Substitutions in a nanobody designed against RuvA

The target was the Holliday junction branch migration complex subunit RuvA from Magnetococcales, possibly one domain of it: MIAQLKGSLAAKHPDHVVMDVHGVGYRVFISLATYNELPTVGEACLLYTVTHVREDAFLLYGFHSESQRKVFNLLTSVNGIGTKLALAALSSHTPEALLTALSREDLTLLCTIPGVGKKTAQRMAMELKDKLGALPMAAPTTAIGAATMAANPAGLREEVASALLNLGYKPPQVDAALAKLFSAGEITDISVALKGALKLLAPA

The starting nanobody was: QVQLVESGGALVQPGGSLRLSCAASGFTVSERWMRWYRQAPGKEREWVAGMIAAFDHTSYEDSVKGRFTISRDDARNTVYLQMNSLKPEDTAVYYCNVVAGGDYWGQGTQVTVSS

In silico complex, binder last:
Amino acid sequence: MIAQLKGSLAAKHPDHVVMDVHGVGYRVFISLATYNELPTVGEACLLYTVTHVREDAFLLYGFHSESQRKVFNLLTSVNGIGTKLALAALSSHTPEALLTALSREDLTLLCTIPGVGKKTAQRMAMELKDKLGALPMAAPTTAIGAATMAANPAGLREEVASALLNLGYKPPQVDAALAKLFSAGEITDISVALKGALKLLAPA
Amino acid sequence: QVQLVESGGALVQPGGSLRLSCAASGFTVSERWMRWYRQAPGKEREWVAGMIAAFDHTSYEDSVKGRFTISRDDARNTVYLQMNSLKPEDTAVYYCNVVAGGDYWGQGTQVTVSS
């Protein structure tokens, strides 16, 4: 999985860029919001990426911020919300505006997204509510070197929760295991936390 | 089991301040989507503020923006609503809510703004 690309822009279009990374040109699909934040062709930039692999495709989606990528992942986690619709949502509204609309259950903003009618907006709101209720907390965008990533106890728990969800465990199972694991004492090592949580989730 | 216990509701004068607390058990507030709602006499329950922990996102109903602040204390597993510049129209029962495979509600705490 490619998580980010750092290089120079070889080509810039409203719907995609080509990132030159040491002589390898990556085609990366983007939103209009990211297009407007990227520099001119030839300049250096960093894109946060999501990798989609299909039988017949290897696709990269790129974002100028981690918050954009995070909302993209949230949107695409809903059945029937594809990458095209997710990019349209992020082209139409900020991550903050989308999250506020979901929090207040405001379907009006969702209906302004191209391709989203009333029924689709209702289903999006309901399913996104379920996903948000189960989504582990991720560290915010950090301005630090690698040594400072998700090192605090709250960040550790969130990282372990994310790992367990990625392994296919259900949110209620994850919540129960983490509550039990961290109630017994402080755990500061992610490997210890993950092993302990997997032991609690093991079939009897 | 998920439990939410609100506290801190009181009678205050217009222009005053209050801080509501929502003590949570059965889940970790830093991992969840927490909201405050209120219900005035004869009205429907309305959304006041939300905190989506995974996105470090807070949001507010228009009439309370700049006056109310939602926050959390992870060590105490508690969510707060700081209410400043209170008005008579803020008079309501305030409810804490968590989204966790459905909605869970506390019993509410009464806030009355009257001279």

The site was a mostly helical surface of RuvA, where the hydrophobic Val71, Leu74, Leu99 and Leu132 lay beside the polar Thr100 and Ser103 and the charged Glu105 and Lys129. The starting nanobody reached it with all three CDR loops and the framework residue Trp47. Residues are numbered sequentially along each chain, without an antibody numbering scheme. All structures were computed, and every verdict on binding is a prediction from a modelled interface, not a measurement.

The first candidate, His57Lys in CDR2, underperformed the starting design by a wide margin in silico. The histidine had rested against the target's Glu96, Leu99 and Thr100, hydrogen bonding to Thr100, including its backbone. The variant could not be placed reliably. Lysine might seem a good partner for Glu96, but a flexible charged chain probably could not reproduce the fit of a compact polar ring.

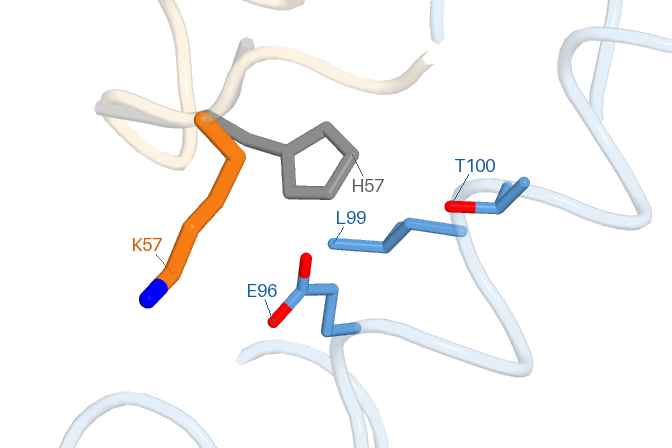
His57Lys near the target's Glu96, Leu99 and Thr100, with the old side chain in gray, the new one in orange and target residues in blue. Dashes in these pictures mark polar contacts in a single prediction; the discussion ignores those that don't recur across predictions.

Ile52Leu, also in CDR2, left the modelled interaction about unchanged. Isoleucine had touched the target's Leu99 and Leu132, whereas leucine touched only Leu132. The binder's Phe55 also lost contact with Leu132, and its Asp103 came near the like-charged target Glu105. A side chain of the same size and character was apparently tolerated, but Ile52 stayed.

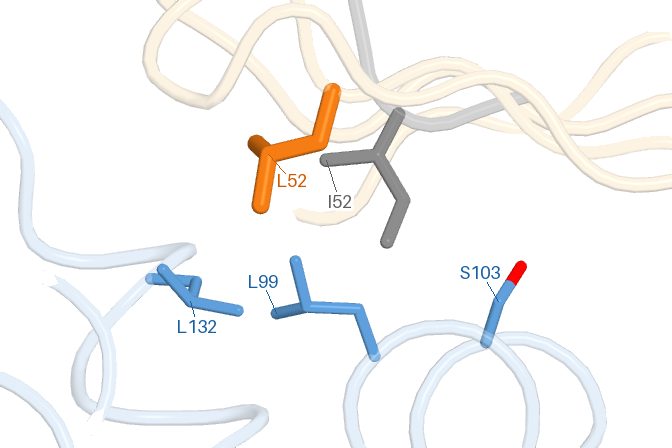
Ile52Leu with the target's Leu99, Ser103 and Leu132.

With Phe55Asp, the predicted effect was strongly negative. This CDR2 ring had nestled among the target's Val71, Leu74, Leu99, Leu132 and Lys70, and no dependable pose emerged without it. Aspartate probably both left the hydrophobic patch unfilled and brought a charge that was costly to bury.

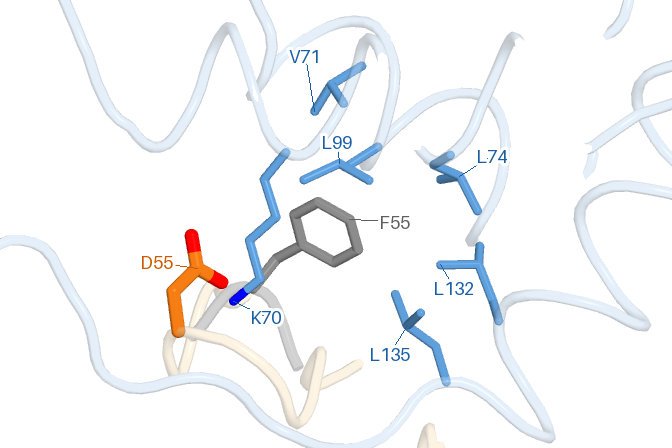
Phe55Asp laid onto the earlier design's pose, with the target's Lys70, Val71, Leu74, Leu99 and Leu132.

His57Ile was far inferior by the score. Isoleucine could in principle lie against the target's Leu99, but its side chain cannot hydrogen bond to Thr100, and the binder's placement became uncertain. Together with the lysine result, this suggested that the position needed both the shape and the polar atoms of histidine.

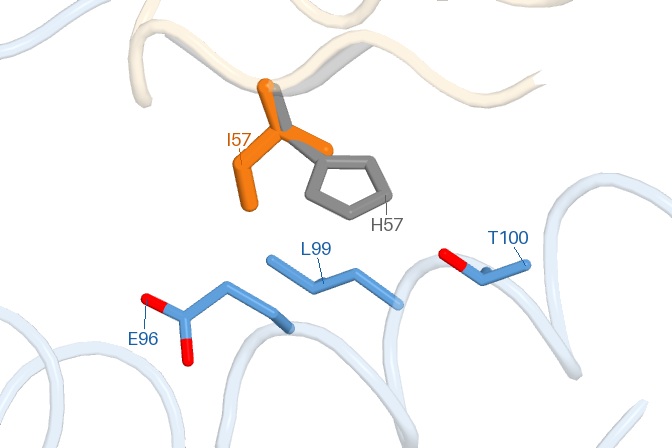
His57Ile laid onto the earlier design's pose, with the target's Glu96, Leu99 and Thr100.

A candidate combining Trp33Leu, Ala54Phe, His57Ser and Ser59Tyr greatly underperformed in silico, and the model settled on no clear arrangement. The binder's Trp33 had covered the target's Leu102, Ser103, Lys129 and Leu132, its Ala54 had met Lys70 and Leu135, and its Ser59 had touched Thr100. Losing His57 was a plausible cause, given the earlier results, but the substitutions could not be separated.

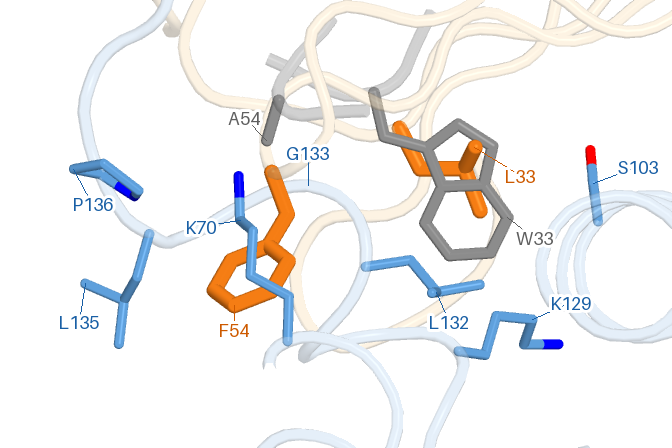
Ala54Phe and Trp33Leu with target residues including Lys70, Ser103, Lys129, Leu132 and Leu135.

Arg32Leu in CDR1 made the modelled interaction stronger. Arginine had hydrogen bonded to the backbone of the target's Gly133, while leucine leaned on the target's Leu135. The pose shifted, and the binder's Trp47 lost its hydrogen bond to the target's Ser103. Nonpolar contact with this stretch of RuvA seemed to be worth more than the hydrogen bonds given up, although the shift may also have contributed. This became the best design so far, and Leu32 was carried forward.

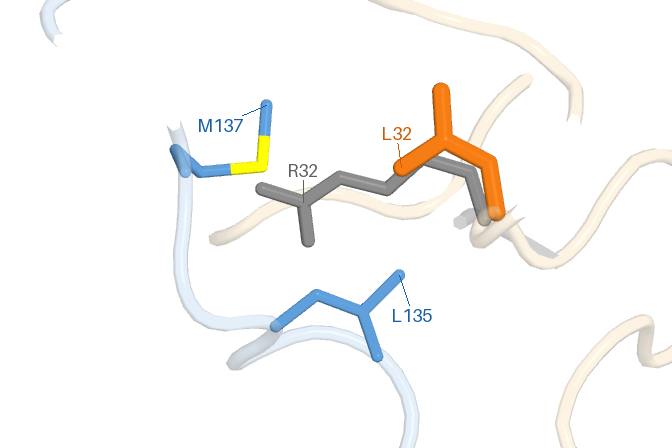
Arg32Leu, with the old binder laid onto the new pose, beside the target's Leu135 and Met137.

On that background, Ile52Phe had a large negative predicted effect. The ring kept the contacts with the target's Leu99 and Leu132 and reached Ser103 as well, and the binder's Trp47 regained its hydrogen bond. However, the pose moved and the binder's Phe55 came away from Leu132. That contact had also been lost with Ile52Leu at no clear cost, so the likelier explanation was that the ring was too bulky here.

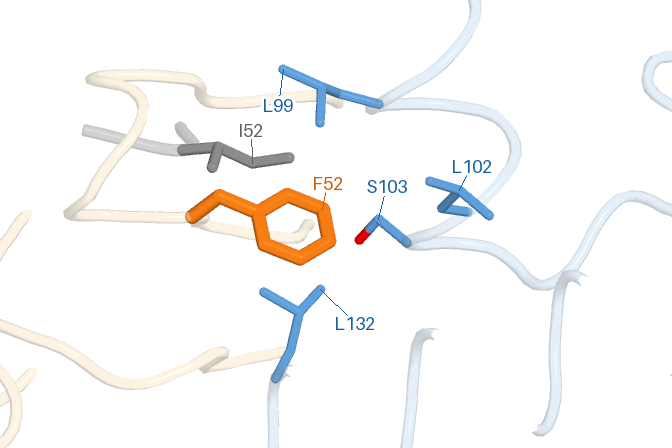
Ile52Phe with the target's Leu99, Leu102, Ser103 and Leu132.

Arg35Asn, Phe55Leu, Gly101Ala and Asp103Asn together made the modelled interaction much weaker, with no trustworthy pose. The binder's Arg35 and Asp103 had formed salt bridges with the target's Glu105 and Lys129, respectively, and its Gly101 had made a backbone hydrogen bond with Gly133. Both binder charges were removed while the side chain at 55 shrank, so there were several possible causes.

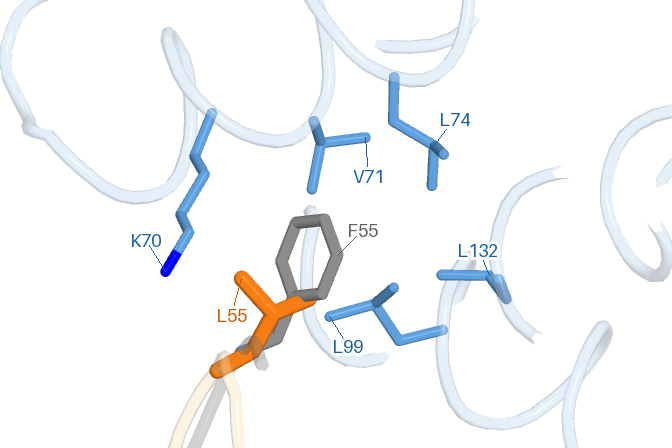
Phe55Leu laid onto the earlier design's pose, with the target's Lys70, Val71, Leu74, Leu99 and Leu132.

The candidate carrying Phe27Trp, Ile52Met, Ala54Asp and Asp103Gln was far inferior by the score. The binder's Trp27 found new contacts with the target's Pro136 and Met137, and its Asp54 kept the backbone hydrogen bond to Lys70. Its Met52, however, touched only Leu99, and Gln103 traded the salt bridge with Lys129 for a hydrogen bond to Glu105. In the shifted pose, the binder's Trp33 lost its hydrogen bond to Ser103 and its Phe55 left Leu132. The gains at the edge apparently could not offset the losses in the center.

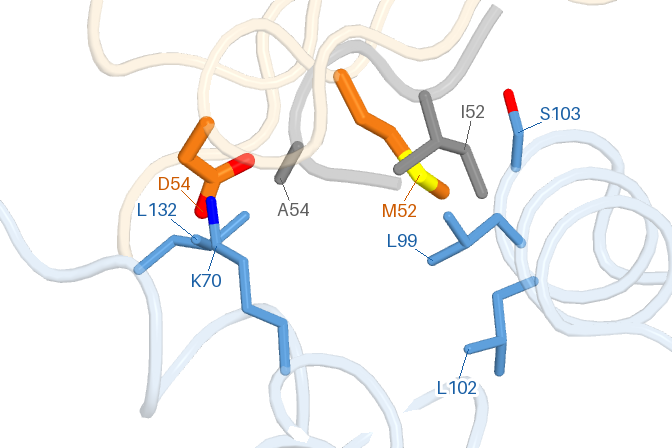
Ile52Met and Ala54Asp with the target's Lys70, Leu99, Leu102, Ser103 and Leu132.

For Leu32Val, Gly50Pro, Ala54Tyr and Gly101Ala, the predicted effect was heavily negative, and the binder's position was unresolved. Valine shortened the side chain that had reached the target's Leu135, and tyrosine added bulk near Lys70. Proline replaced a glycine that had only grazed the target's Ser103 and may have strained the binder's backbone, though no single cause was isolated.

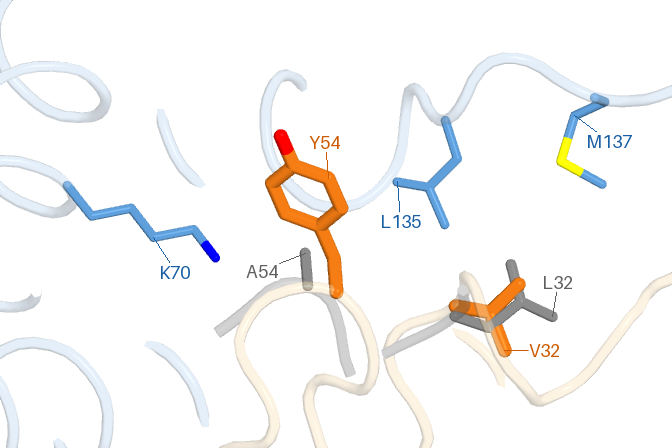
Leu32Val and Ala54Tyr laid onto the earlier design's pose, with the target's Lys70, Leu135 and Met137.

Arg35Lys in CDR1 underperformed the best design so far in silico. Lysine kept the salt bridge with the target's Glu105 and remained close to the like-charged Lys129, but it lost the hydrogen bond to the backbone of Ser103. Charge alone seemed insufficient, since arginine's broad guanidinium group could serve both partners at once.

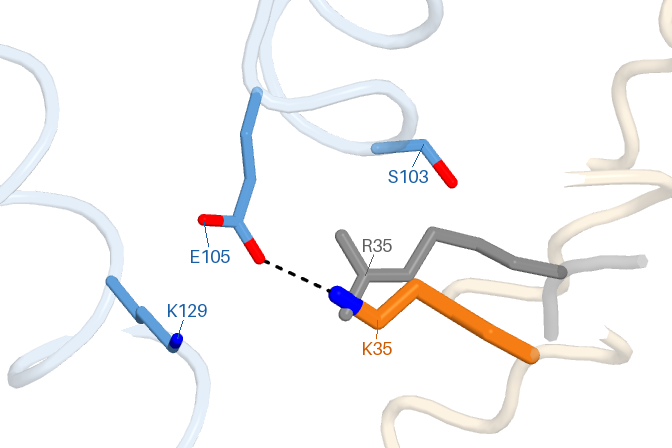
Arg35Lys with the target's Ser103, Glu105 and Lys129.

The modelled interaction became far weaker with Phe27Pro, Glu31Asp, Phe55Leu and Val99Leu, and no convincing complex was found. The binder's Phe27 and Glu31 had made little or no contact, whereas its Val99 had rested on the target's Lys129 and its Phe55 on the hydrophobic patch. Losing the ring at 55 was again a suspect, as was a proline in CDR1.

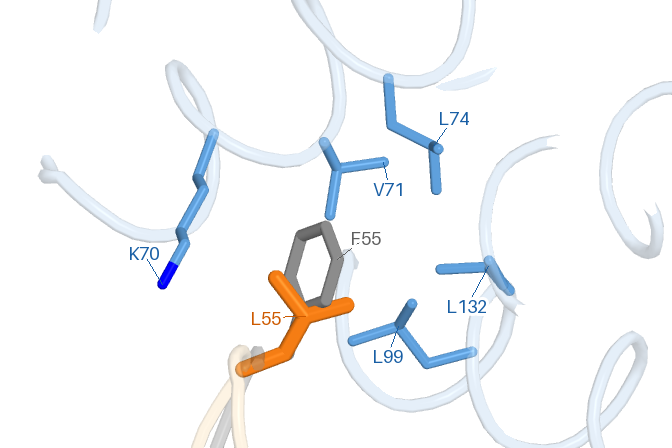
Phe55Leu laid onto the earlier design's pose, among the target's Lys70, Val71, Leu74, Leu99 and Leu132.

Gly26Ser, Ala54Met, Phe55Leu and Ser59Lys as a set underperformed badly in silico and left the pose in doubt. The binder's Gly26 had merely brushed the target's Pro140, while lysine put a long charged chain where Ser59 had met the target's Thr100. Every candidate with Phe55Leu had now lost its pose, which suggested that leucine filled the patch poorly, but that substitution was never tested alone.

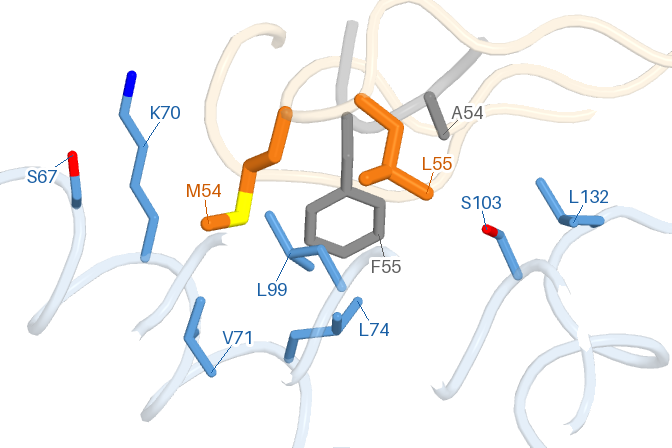
Phe55Leu and Ala54Met with target residues including Lys70, Val71, Leu74, Leu99 and Leu132.

Trp33Leu on its own was superior by the score. Leucine touched only the target's Ser103, giving up tryptophan's hydrogen bond to it and the contacts with Leu102, Lys129 and Leu132. Meanwhile, the binder's Leu32 and Val99 both gained contact with the target's Gly133, so a smaller residue may have let its neighbors settle closer. This became the best design so far, a reminder that a substitution from an underperforming combination can still help alone.

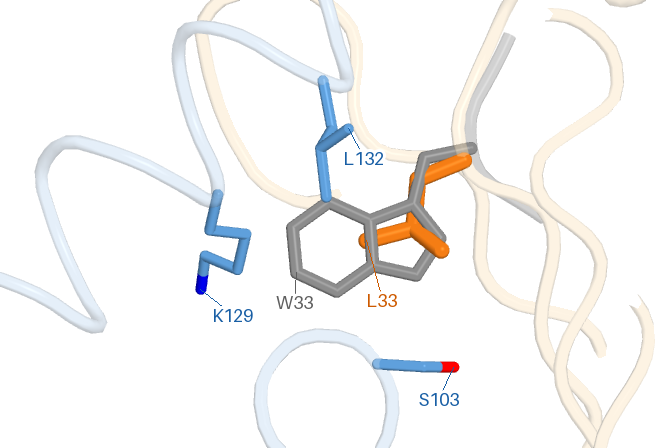
Trp33Leu, with the old binder laid onto the new pose, beside the target's Ser103, Lys129 and Leu132.

The predicted effect of Val99Ser in CDR3 was negative. Valine had sat against the target's Lys129 and Gly133, and serine scarcely reached either. The long hydrocarbon stem of lysine offers a nonpolar surface, which probably suited valine better than a small hydroxyl group. Val99 was retained.

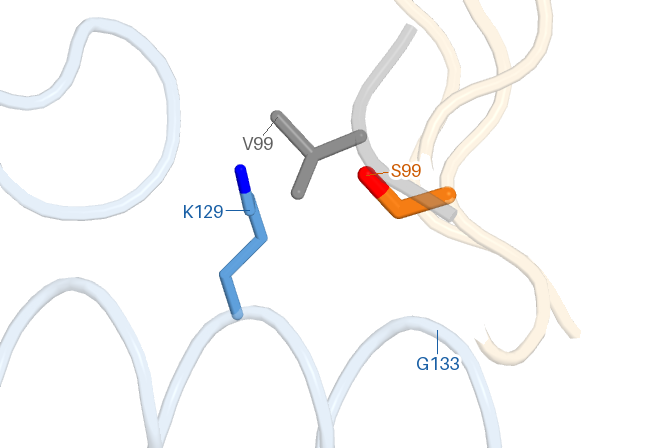
Val99Ser with the target's Lys129 and Gly133.

A candidate with Glu31Asn, Leu33Phe, Ala54Leu and Thr58Ile outperformed the best design so far in silico. The binder's Glu31 had touched the target's Pro136 but lay near the like-charged Glu158. Asparagine removed that charge, rested on the target's Ala134 and made a backbone-to-backbone hydrogen bond with it. Phe33 kept the contact with Ser103 and recovered Lys129 and Leu132, with less bulk than tryptophan. The binder's Leu54 kept the backbone hydrogen bond to Lys70, and position 58 still had no steady contact.

As the pose shifted, the binder's Arg35 gained packing against the target's Ser103 and its Leu32 left Gly133. The changes at 31 and 33 offered the most visible explanations, but neither was isolated. All four substitutions were carried forward.

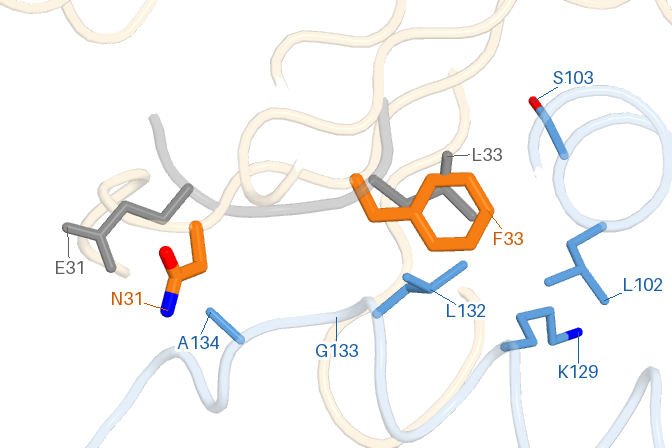
Leu33Phe and Glu31Asn, with the old binder laid onto the new pose, near target residues including Ser103, Lys129, Leu132 and Ala134.

Phe27Tyr, Ser30Ala, Gly101Tyr and Asp103Pro together were markedly inferior by the score. The pose shifted, and none of the new residues held a steady contact. The clearest loss was the salt bridge from the binder's Asp103 to the target's Lys129, although replacing a glycine and adding a proline could also have reshaped CDR3.

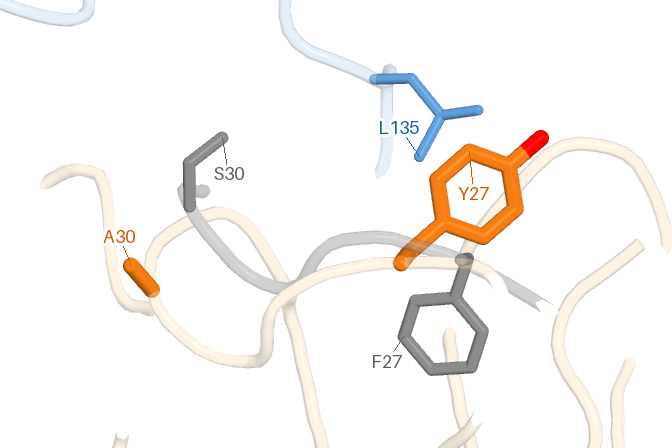
Phe27Tyr and Ser30Ala, with the old binder laid onto the new pose, near the target's Leu135.

The best design overall carried Glu31Asn, Arg32Leu, Trp33Phe, Ala54Leu and Thr58Ile. It far outperformed the starting nanobody in silico, and its interface was predicted with confidence. Its sequence was: QVQLVESGGALVQPGGSLRLSCAASGFTVSNLFMRWYRQAPGKEREWVAGMIALFDHISYEDSVKGRFTISRDDARNTVYLQMNSLKPEDTAVYYCNVVAGGDYWGQGTQVTVSS

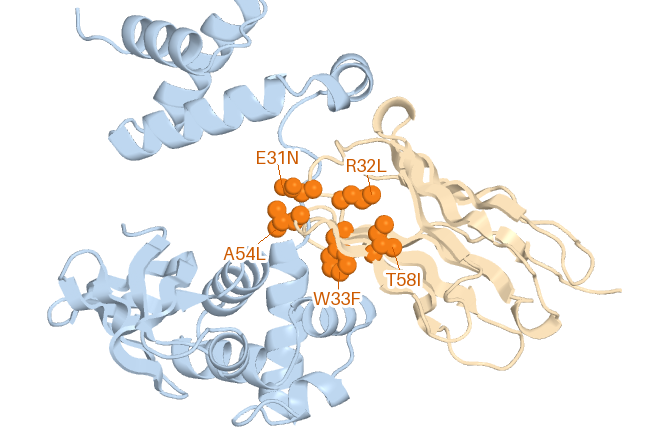
The whole final complex, with the target in pale blue, the binder in pale orange and the side chains that differ from the start as orange spheres.

Against this target, the predictions favored a hydrophobic center bordered by specific polar contacts. CDR2 supplied Phe55 for the target's Val71, Leu74, Leu99 and Leu132, a medium aliphatic residue at 52 beside it, and His57 for the hydrogen bonds to Thr100. The binder's Arg35 linked the target's Glu105 and Ser103, with Trp47 also meeting Ser103. The target's Lys129 was served by a nonpolar Val99 and an acidic Asp103, though the latter was only ever changed in combinations.

CDR1 offered the most room for predicted gains. Leucine was favored over arginine at 32 and over tryptophan at 33, and the best combination had phenylalanine at 33 and a neutral residue at 31. The predictions argued against aspartate at 55, an aromatic ring at 52, lysine or isoleucine at 57, lysine at 35 and serine at 99. More tentatively, they also argued against leucine at 55 and against removing the charge at 103.